Mutating a nanobody against a Flavobacteriaceae N-acetyltransferase

The surface this nanobody covered on its target, an N-acetyltransferase from Flavobacteriaceae, had two parts: a helical patch mixing hydrophobic and charged side chains, and a loop rich in aspartate. CDR1 and CDR2 lay against the helices, while CDR3 also reached the loop. All structures and effects on binding here were computational predictions, not experimental measurements.

Target sequence: MKKESNYTIKQISSVKTYIVRHPVLREGRPIEDCAFDNDDLETTLHFGLYTNNDLVGVATFLLNNNQLFSETNQYQLRGMGVLKSHQGFGFGDSLLQYGEQQIKLKDGALIWFNAREIAIGFYEKNNYQTIGDSFEIKGVGKHYVMYKKL

Starting nanobody: QVQLVESGGGSVQAGGSLRLSCAASGRTSRIIIMAWFRQAPGKERENVAVILVGVDPTYYAESVKGRFTISRDNAKNTVYLQMNSLKPEDTAVYYCAAFLRNIGPGTRPSGKYYWGQGTQVTVSS

This is the structural model for those sequences.
Amino acid sequence: MKKESNYTIKQISSVKTYIVRHPVLREGRPIEDCAFDNDDLETTLHFGLYTNNDLVGVATFLLNNNQLFSETNQYQLRGMGVLKSHQGFGFGDSLLQYGEQQIKLKDGALIWFNAREIAIGFYEKNNYQTIGDSFEIKGVGKHYVMYKKL
Amino acid sequence: QVQLVESGGGSVQAGGSLRLSCAASGRTSRIIIMAWFRQAPGKERENVAVILVGVDPTYYAESVKGRFTISRDNAKNTVYLQMNSLKPEDTAVYYCAAFLRNIGPGTRPSGKYYWGQGTQVTVSS
């Protein structure tokens, strides 16, 4: 595992996330396709990971209850990504852990998301669990709901 | 609502330069993307350049990279397109466009661009 000790994570604007969302999640699409539902709600949190003053990773947490869970104050993780050039340094782990800490400070009950099958290993390493069977998201592929109670 | 007014179009010989301006008025604090598009006769409208409000990176169509520069004057809510080394293929109506943030609960951020009326650019050989 490569280690990078010089990074900063801070809250950023929704538009700032496009720097990473576009090449990682929306490659080849118009830039406005980086705008996700609920990005600009007052309760939505966007975090950016910087190294050498470059934004290289992003994650978004929005207040959104999934009917699979009975708790209130659930947060949905969306738009998680790290630039390909900066993968393998643990930045994804750092972003996820930072977001968890911030959600705990807001009395969040749990974090949940729809994970692509290829990403399940990463989230399981961070103590997230799948719930239910796989499902297909049109145009994206096989997914699982994953969660972690805080 | 947002209103966009383009200016700076005209006729120029190949190799020349033009600078387009787009002044935004109305609910400009909601704008998150400013862009230039163009439409040549018989072709579909295409994106030329994009600037993100309050964020440094700009984006360009491959056909104009290195020749065109988009910039923004935050104080005047104005976006510019500096067009250098113009070619006859750049002949088109150029449209300014703005994409607004969607800040309501449960509302989708998939709003459509607001468009200006367009300004003609003609490049003769």

Numbering runs sequentially along each chain, not by an antibody scheme. All mutations were in the nanobody, and each variant was built on and compared with the current lead, initially the starting design.

L52F+Y59F changed two CDR2 residues: Leu52, which rested on target Val15 and Tyr18, and Tyr59, which lay against target Ile31. The pair was strongly disfavored by the calculation. No reliable binding mode emerged. A rigid phenyl ring may not have fitted the leucine's space, though the missing tyrosine hydroxyl could also have mattered.

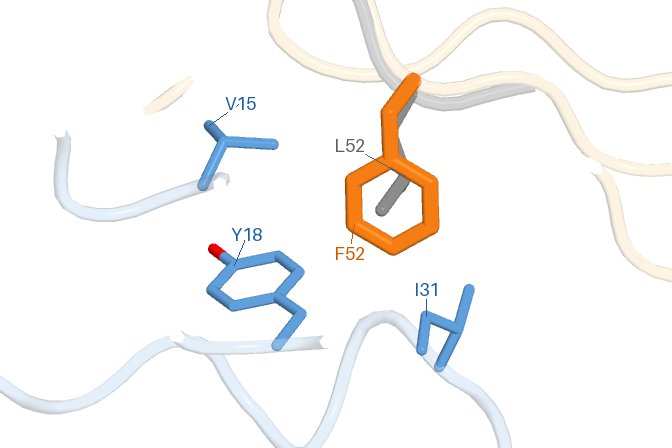
L52F overlaid on the earlier pose near target Val15, Tyr18 and Ile31, with the old side chain gray, the new one orange and target residues blue. In every panel, a dashed line is a polar contact in that particular model; the discussion ignores those that don't recur across predictions.

Y59G+N102V+G104L removed the ring beside target Ile31 and altered two CDR3 residues that grazed target Asp40 and Leu41. This was predicted to impair binding. None of the new residues held a contact, and although binder Ile103 reached target Asp40, contacts with target Val15 and Asp37 were lost elsewhere. Glycine probably left Ile31 less well covered.

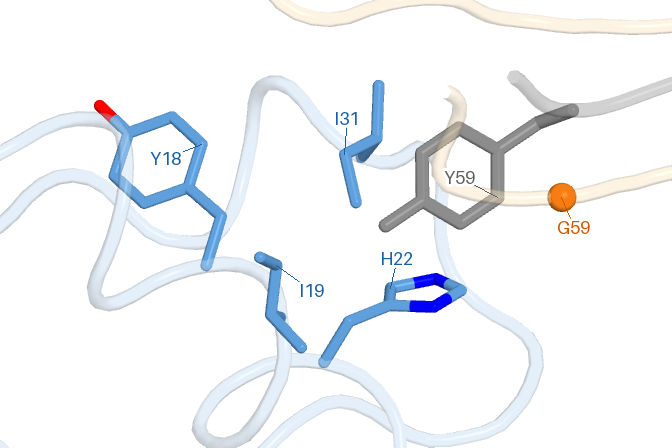
Y59G beside target Tyr18, Ile19, His22 and Ile31.

In CDR1, I32W+I33E replaced the isoleucines touching target Val15 and Glu32, respectively. The result was a large predicted loss, and the nanobody could not be placed with confidence. Tryptophan's bulk and a negative charge facing a glutamate were both plausible causes.

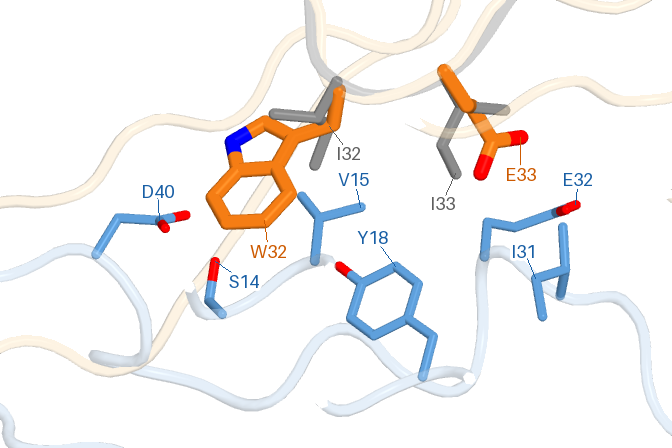
I32W and I33E laid onto the earlier pose, among target Val15, Tyr18, Ile31 and Glu32.

L52F+G104F put phenylalanines at the leucine on target Val15 and Tyr18 and at the glycine brushing target Leu41. It was predicted to be very harmful, with no trustworthy pose. Having L52F in common with the first variant suggested crowding at the helix, without isolating it.

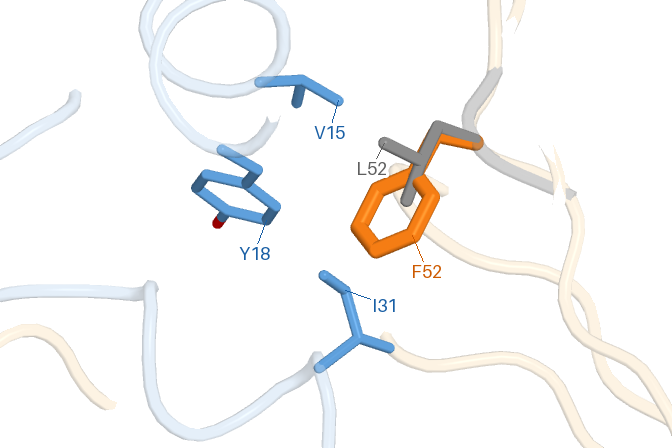
L52F superimposed on the earlier pose, with target Val15, Tyr18 and Ile31.

I33Y+G106F enlarged Ile33, which lay on target Glu32, and Gly106, which skimmed target Asn38. The calculation strongly disfavored it. There was no dependable complex to inspect, but either ring may have needed more room than was available.

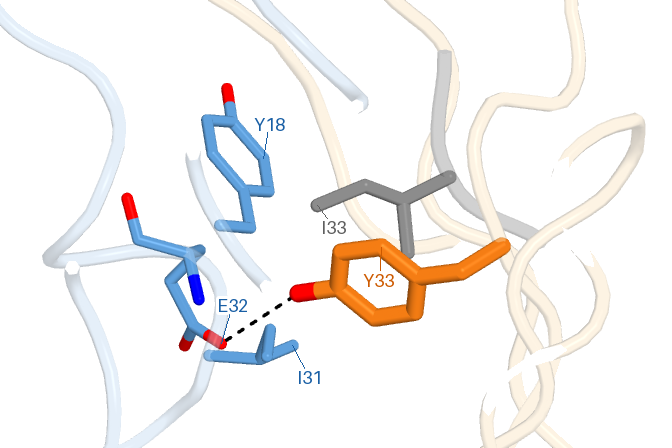
I33Y near target Tyr18, Ile31 and Glu32.

V50I+G104V+R108Y altered Val50 on target Ile31, Gly104 at the edge of target Leu41, and Arg108 on target Asp37. A predicted loss followed. Ile50 kept its contact, but Val104 and Tyr108 made none, and binder Pro109 left target Ala35 and Asp37 as binder Ser110 engaged Ala35. Rearranged CDR3 packing may have been the cost.

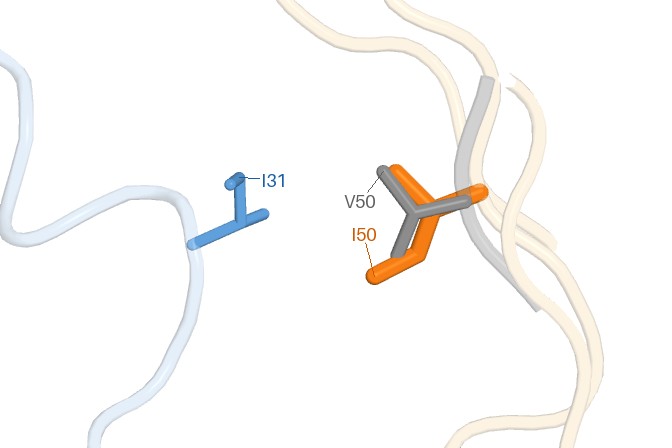
V50I next to target Ile31.

V55Y+P109K changed residues on both halves of the site: Val55 sat among target Val15, Lys16 and Ile19, and Pro109 covered target Ala35, Phe36 and Asp37. It was predicted to impair binding severely, and no convincing pose was found. Both spots may have suited compact side chains better than a large ring or a long, charged chain.

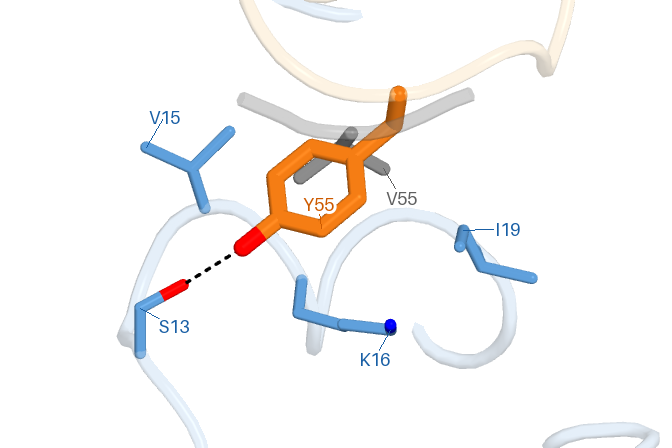
V55Y with target Val15, Lys16 and Ile19.

G104R+P109A+S110P replaced the glycine near target Leu41, the proline on target Ala35 to Asp37, and a serine with no lasting contact. The calculation favored it, and it became the current lead. Pro110 took over the packing on target Ala35, Phe36 and Asp37, Ala109 only brushed Asp37, and binder Arg108 lost its packing there. Proline may have fitted better one position along. Arg104 had no stable partner, though its charge might have complemented the acidic loop from a distance.

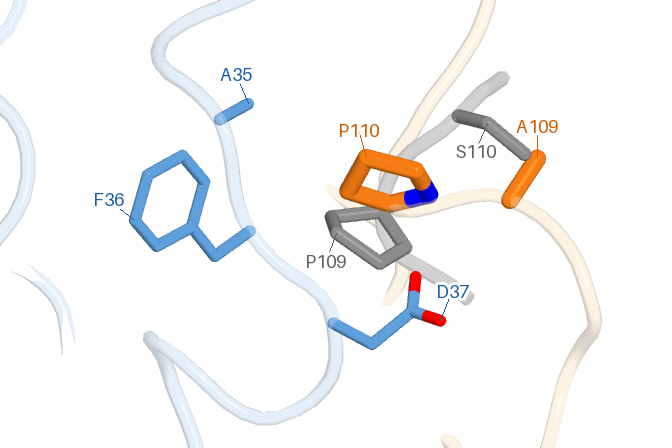
P109A and S110P by target Ala35, Phe36 and Asp37, with the old binder overlaid on the new pose.

Y59F+Y113F removed the hydroxyls from Tyr59, on target Ile31, and Tyr113, which hydrogen-bonded to target Glu32. The predicted loss was large. Both rings still touched their partners, but the bond to Glu32 was gone. That was the likeliest explanation, although Y59F could have contributed.

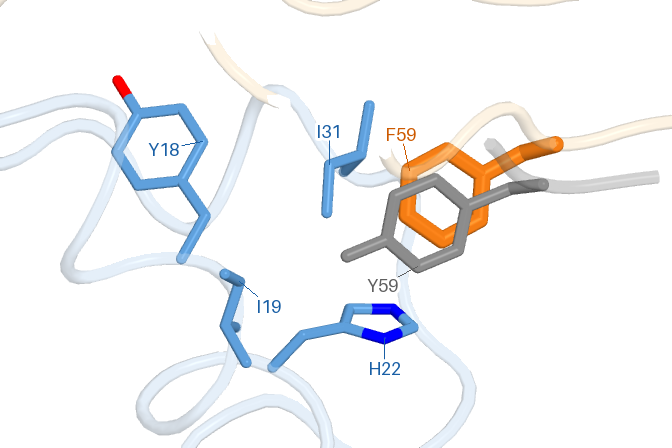
Y59F beside target Tyr18, Ile19, His22 and Ile31.

F99K+T107A changed Phe99, which leaned on target Glu32 and Ala35, and Thr107, which just reached target Asp37. It was predicted to improve binding, and both mutations were carried forward. Lys99 only grazed Glu32, but Ala107 now paired its backbone with that of target Asn38. Backbone hydrogen bonds also appeared from binder Gly54, Asn102 and Gly106 to target Lys16, Asp40 and Asn38, respectively. These seemingly outweighed some lost packing and a lost salt bridge between binder Arg101 and target Asp40, perhaps because CDR3 settled closer to the loop.

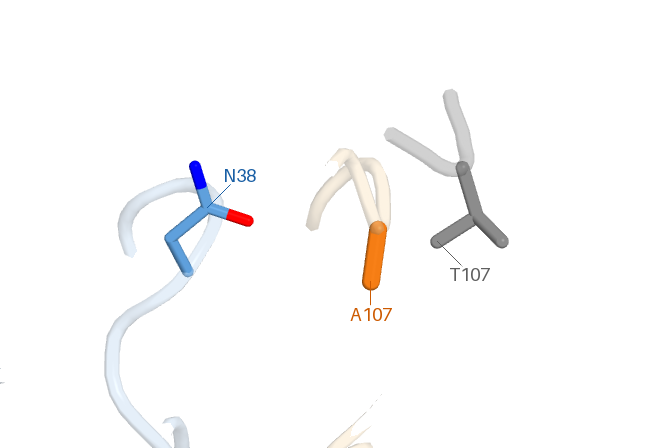
T107A next to target Asn38.

I32L+P57V+K112S swapped Ile32 on target Val15, Pro57 on target Ile19, and Lys112, which had no regular partner. This was strongly disfavored by the calculation. Leu32 and Val57 kept those contacts and some packing was gained elsewhere, but binder Val55 left Ile19 and the backbone bonds from binder Gly54 and Asn102 disappeared. Proline's rigidity may have been holding CDR2 in shape.

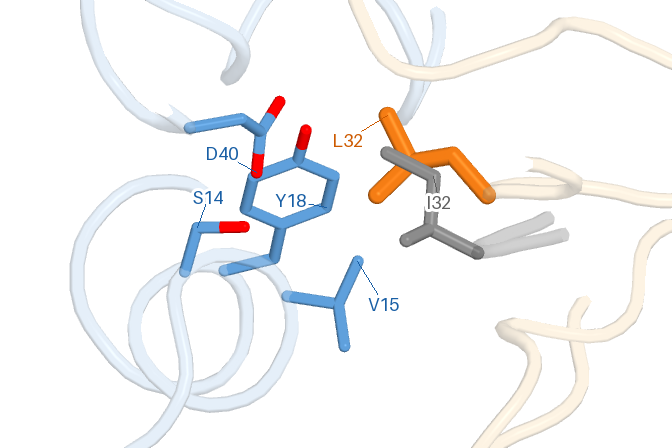
I32L among target Ser14, Val15, Tyr18 and Asp40.

R30D+I32L combined the same change at target Val15 with a charge reversal at Arg30, which made no persistent contact. The pair gave a predicted gain and became the current lead. Asp30 also stayed clear of the target, Leu32 lightly touched target Ser14, Val15 and Asp40, and binder Ala109 shifted from the target's Ala35 to Asp37 stretch onto Asp40. These contacts did not clearly explain the gain, but leucine was evidently tolerable here, casting suspicion on its partners in the previous variant.

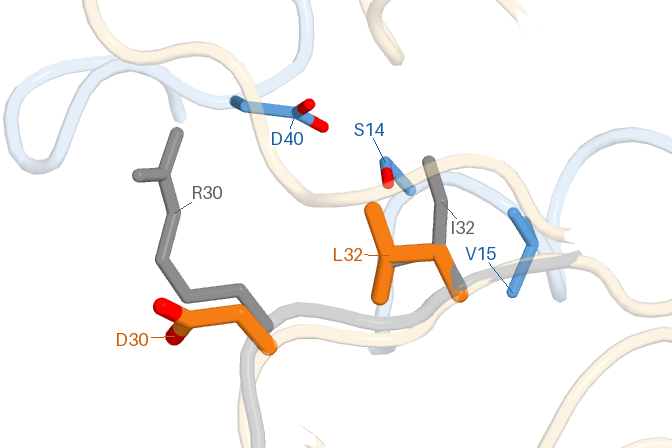
R30D and I32L with target Ser14, Val15 and Asp40.

V55E+P57R+G106S put charges at Val55 and Pro57, which together covered target Val15, Lys16 and Ile19, and added a side chain to the glycine bonded to target Asn38. It was predicted to be very harmful. Glu55 formed a salt bridge with Lys16 but left Val15 and Ile19, while Arg57 stayed on Ile19. Backbone bonds from binder positions 54, 106 and 107 were lost. The ion pair apparently could not repay the lost packing and hydrogen bonds.

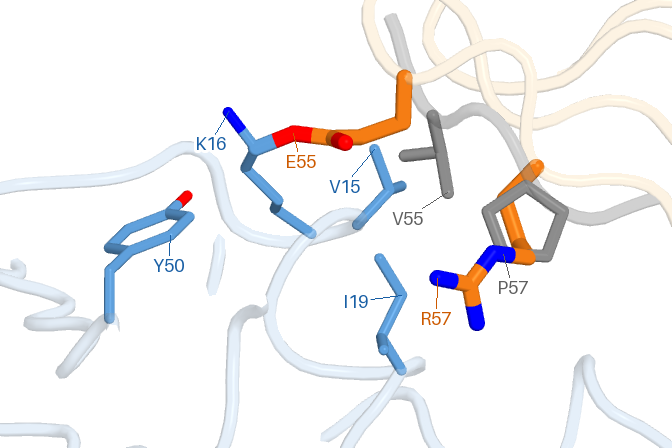
V55E and P57R near target Val15, Lys16 and Ile19.

L32M+V53E changed two residues in light contact with target Val15. The calculation disfavored it. Met32 packed more fully against Val15, while Glu53 still only skimmed it. The contacts offered no clear cause, though a carboxylate beside a hydrophobic residue may have been costly.

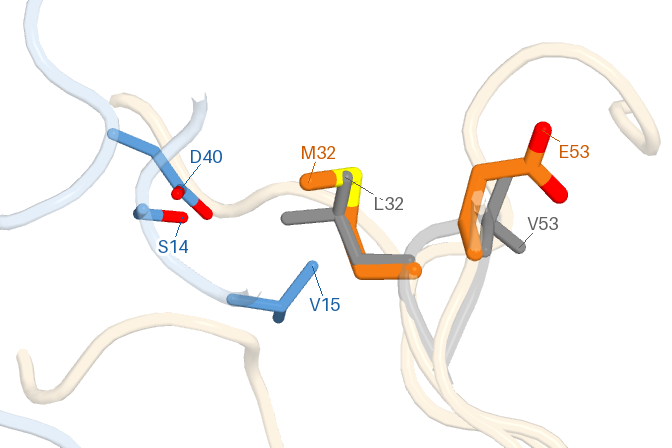
L32M and V53E by target Ser14, Val15 and Asp40.

L52F+Y113M replaced the leucine on target Val15 and Tyr18 and the tyrosine bonded to target Glu32. A large predicted loss resulted, with no credible pose. Methionine could not supply the hydroxyl's hydrogen bond, and phenylalanine may again have crowded the helix.

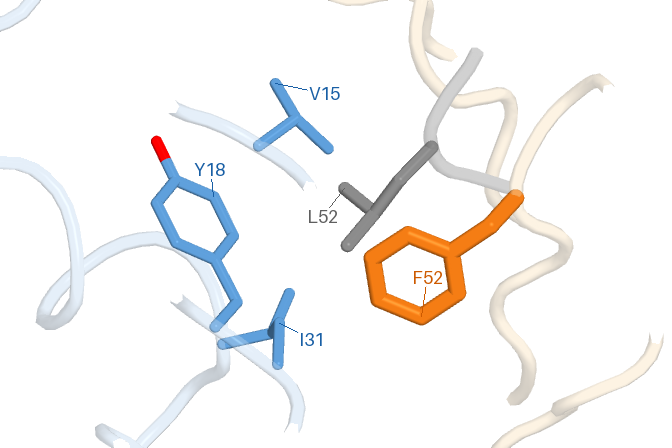
L52F laid over the earlier pose, with target Val15, Tyr18 and Ile31.

Y59F+P105S altered Tyr59 on target Ile31 and Pro105 on target Leu41. It was predicted to be harmful. Phe59 held its contact, but Ser105 merely brushed target Asn38 and Leu41, and binder Gly54 lost its bond to target Lys16. Weaker cover of Leu41 was a reasonable explanation, though the missing hydroxyl could not be excluded.

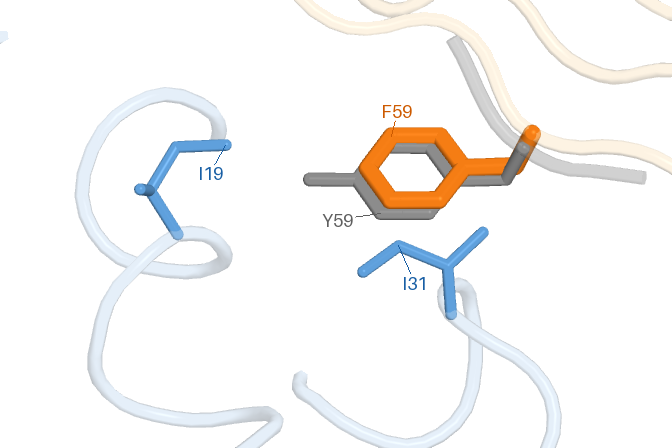
Y59F with target Ile19 and Ile31.

R101K+P105K+R108A changed Arg101 on target Asp40, Pro105 on target Leu41, and Arg108, which scarcely reached target Asp37. It was predicted to be harmless but no better, so the current lead stayed. All three contacts persisted. Lysine's methylene chain probably covered Leu41 much as proline had, which a short serine could not do.

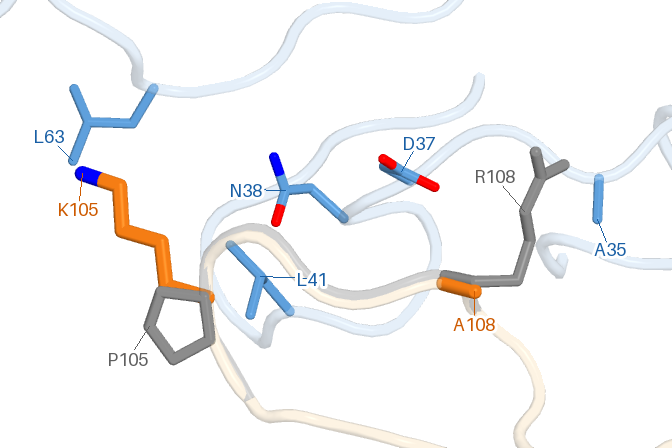
P105K and R108A near target Asp37, Asn38 and Leu41.

G54R+N102D+G106L replaced residues whose backbones bonded to target Lys16, Asp40 and Asn38, respectively. This was predicted to impair binding greatly. Asp102 and Leu106 kept their bonds, but Arg54 did not. Binder Ala107 also lost its backbone pairing with Asn38, and packing on target Leu41 and Asp40 diminished. Like charges now faced each other at Lys16 and Asp40, and losing the glycines may have distorted both binder loops.

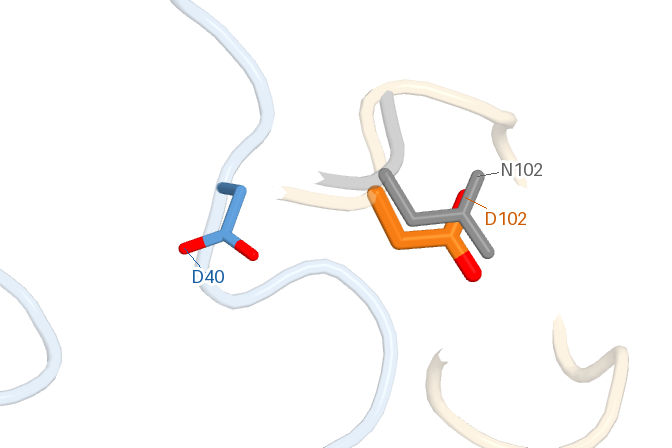
N102D beside target Asp40.

The best design overall was the lead established by R30D+I32L. It carried R30D+I32L+F99K+G104R+T107A+P109A+S110P, had a confidently modelled interface, and represented a large predicted gain over the start.

Final nanobody: QVQLVESGGGSVQAGGSLRLSCAASGRTSDILIMAWFRQAPGKERENVAVILVGVDPTYYAESVKGRFTISRDNAKNTVYLQMNSLKPEDTAVYYCAAKLRNIRPGARAPGKYYWGQGTQVTVSS

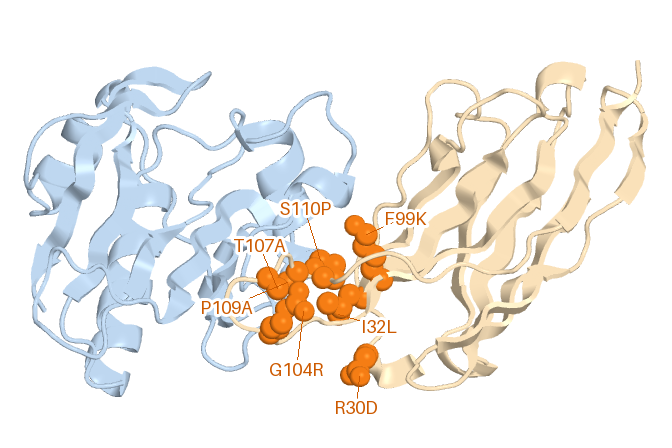
The final complex, with the target pale blue, the nanobody pale orange and side chains differing from the start as orange spheres.

On the target's helices, the predictions favored compact hydrophobic side chains from CDR2: Leu52 on target Val15 and Tyr18, Val55 on target Val15, Lys16 and Ile19, and Pro57 on Ile19. Binder Val50 and the Tyr59 ring covered target Ile31, binder Ile33 ended up on Val15, and binder Tyr113 offered a hydroxyl to target Glu32.

Along the acidic loop, they favored backbone hydrogen bonds from binder Asn102 to target Asp40 and from the small Gly106 and Ala107 to target Asn38. Binder Ala109 lay on target Asp39 and Asp40, followed by proline at 110. Either proline or lysine at binder position 105 served to cover target Leu41, and either arginine or lysine at 101 to meet Asp40.

The calculation disfavored variants that put aromatics at binder positions 32, 33, 52 or 55, charged the hydrophobic CDR2 contacts, enlarged binder Gly54 or Gly106, or replaced binder Tyr59 or Tyr113. Because mutations always came in groups, each of these single-position preferences remained an inference.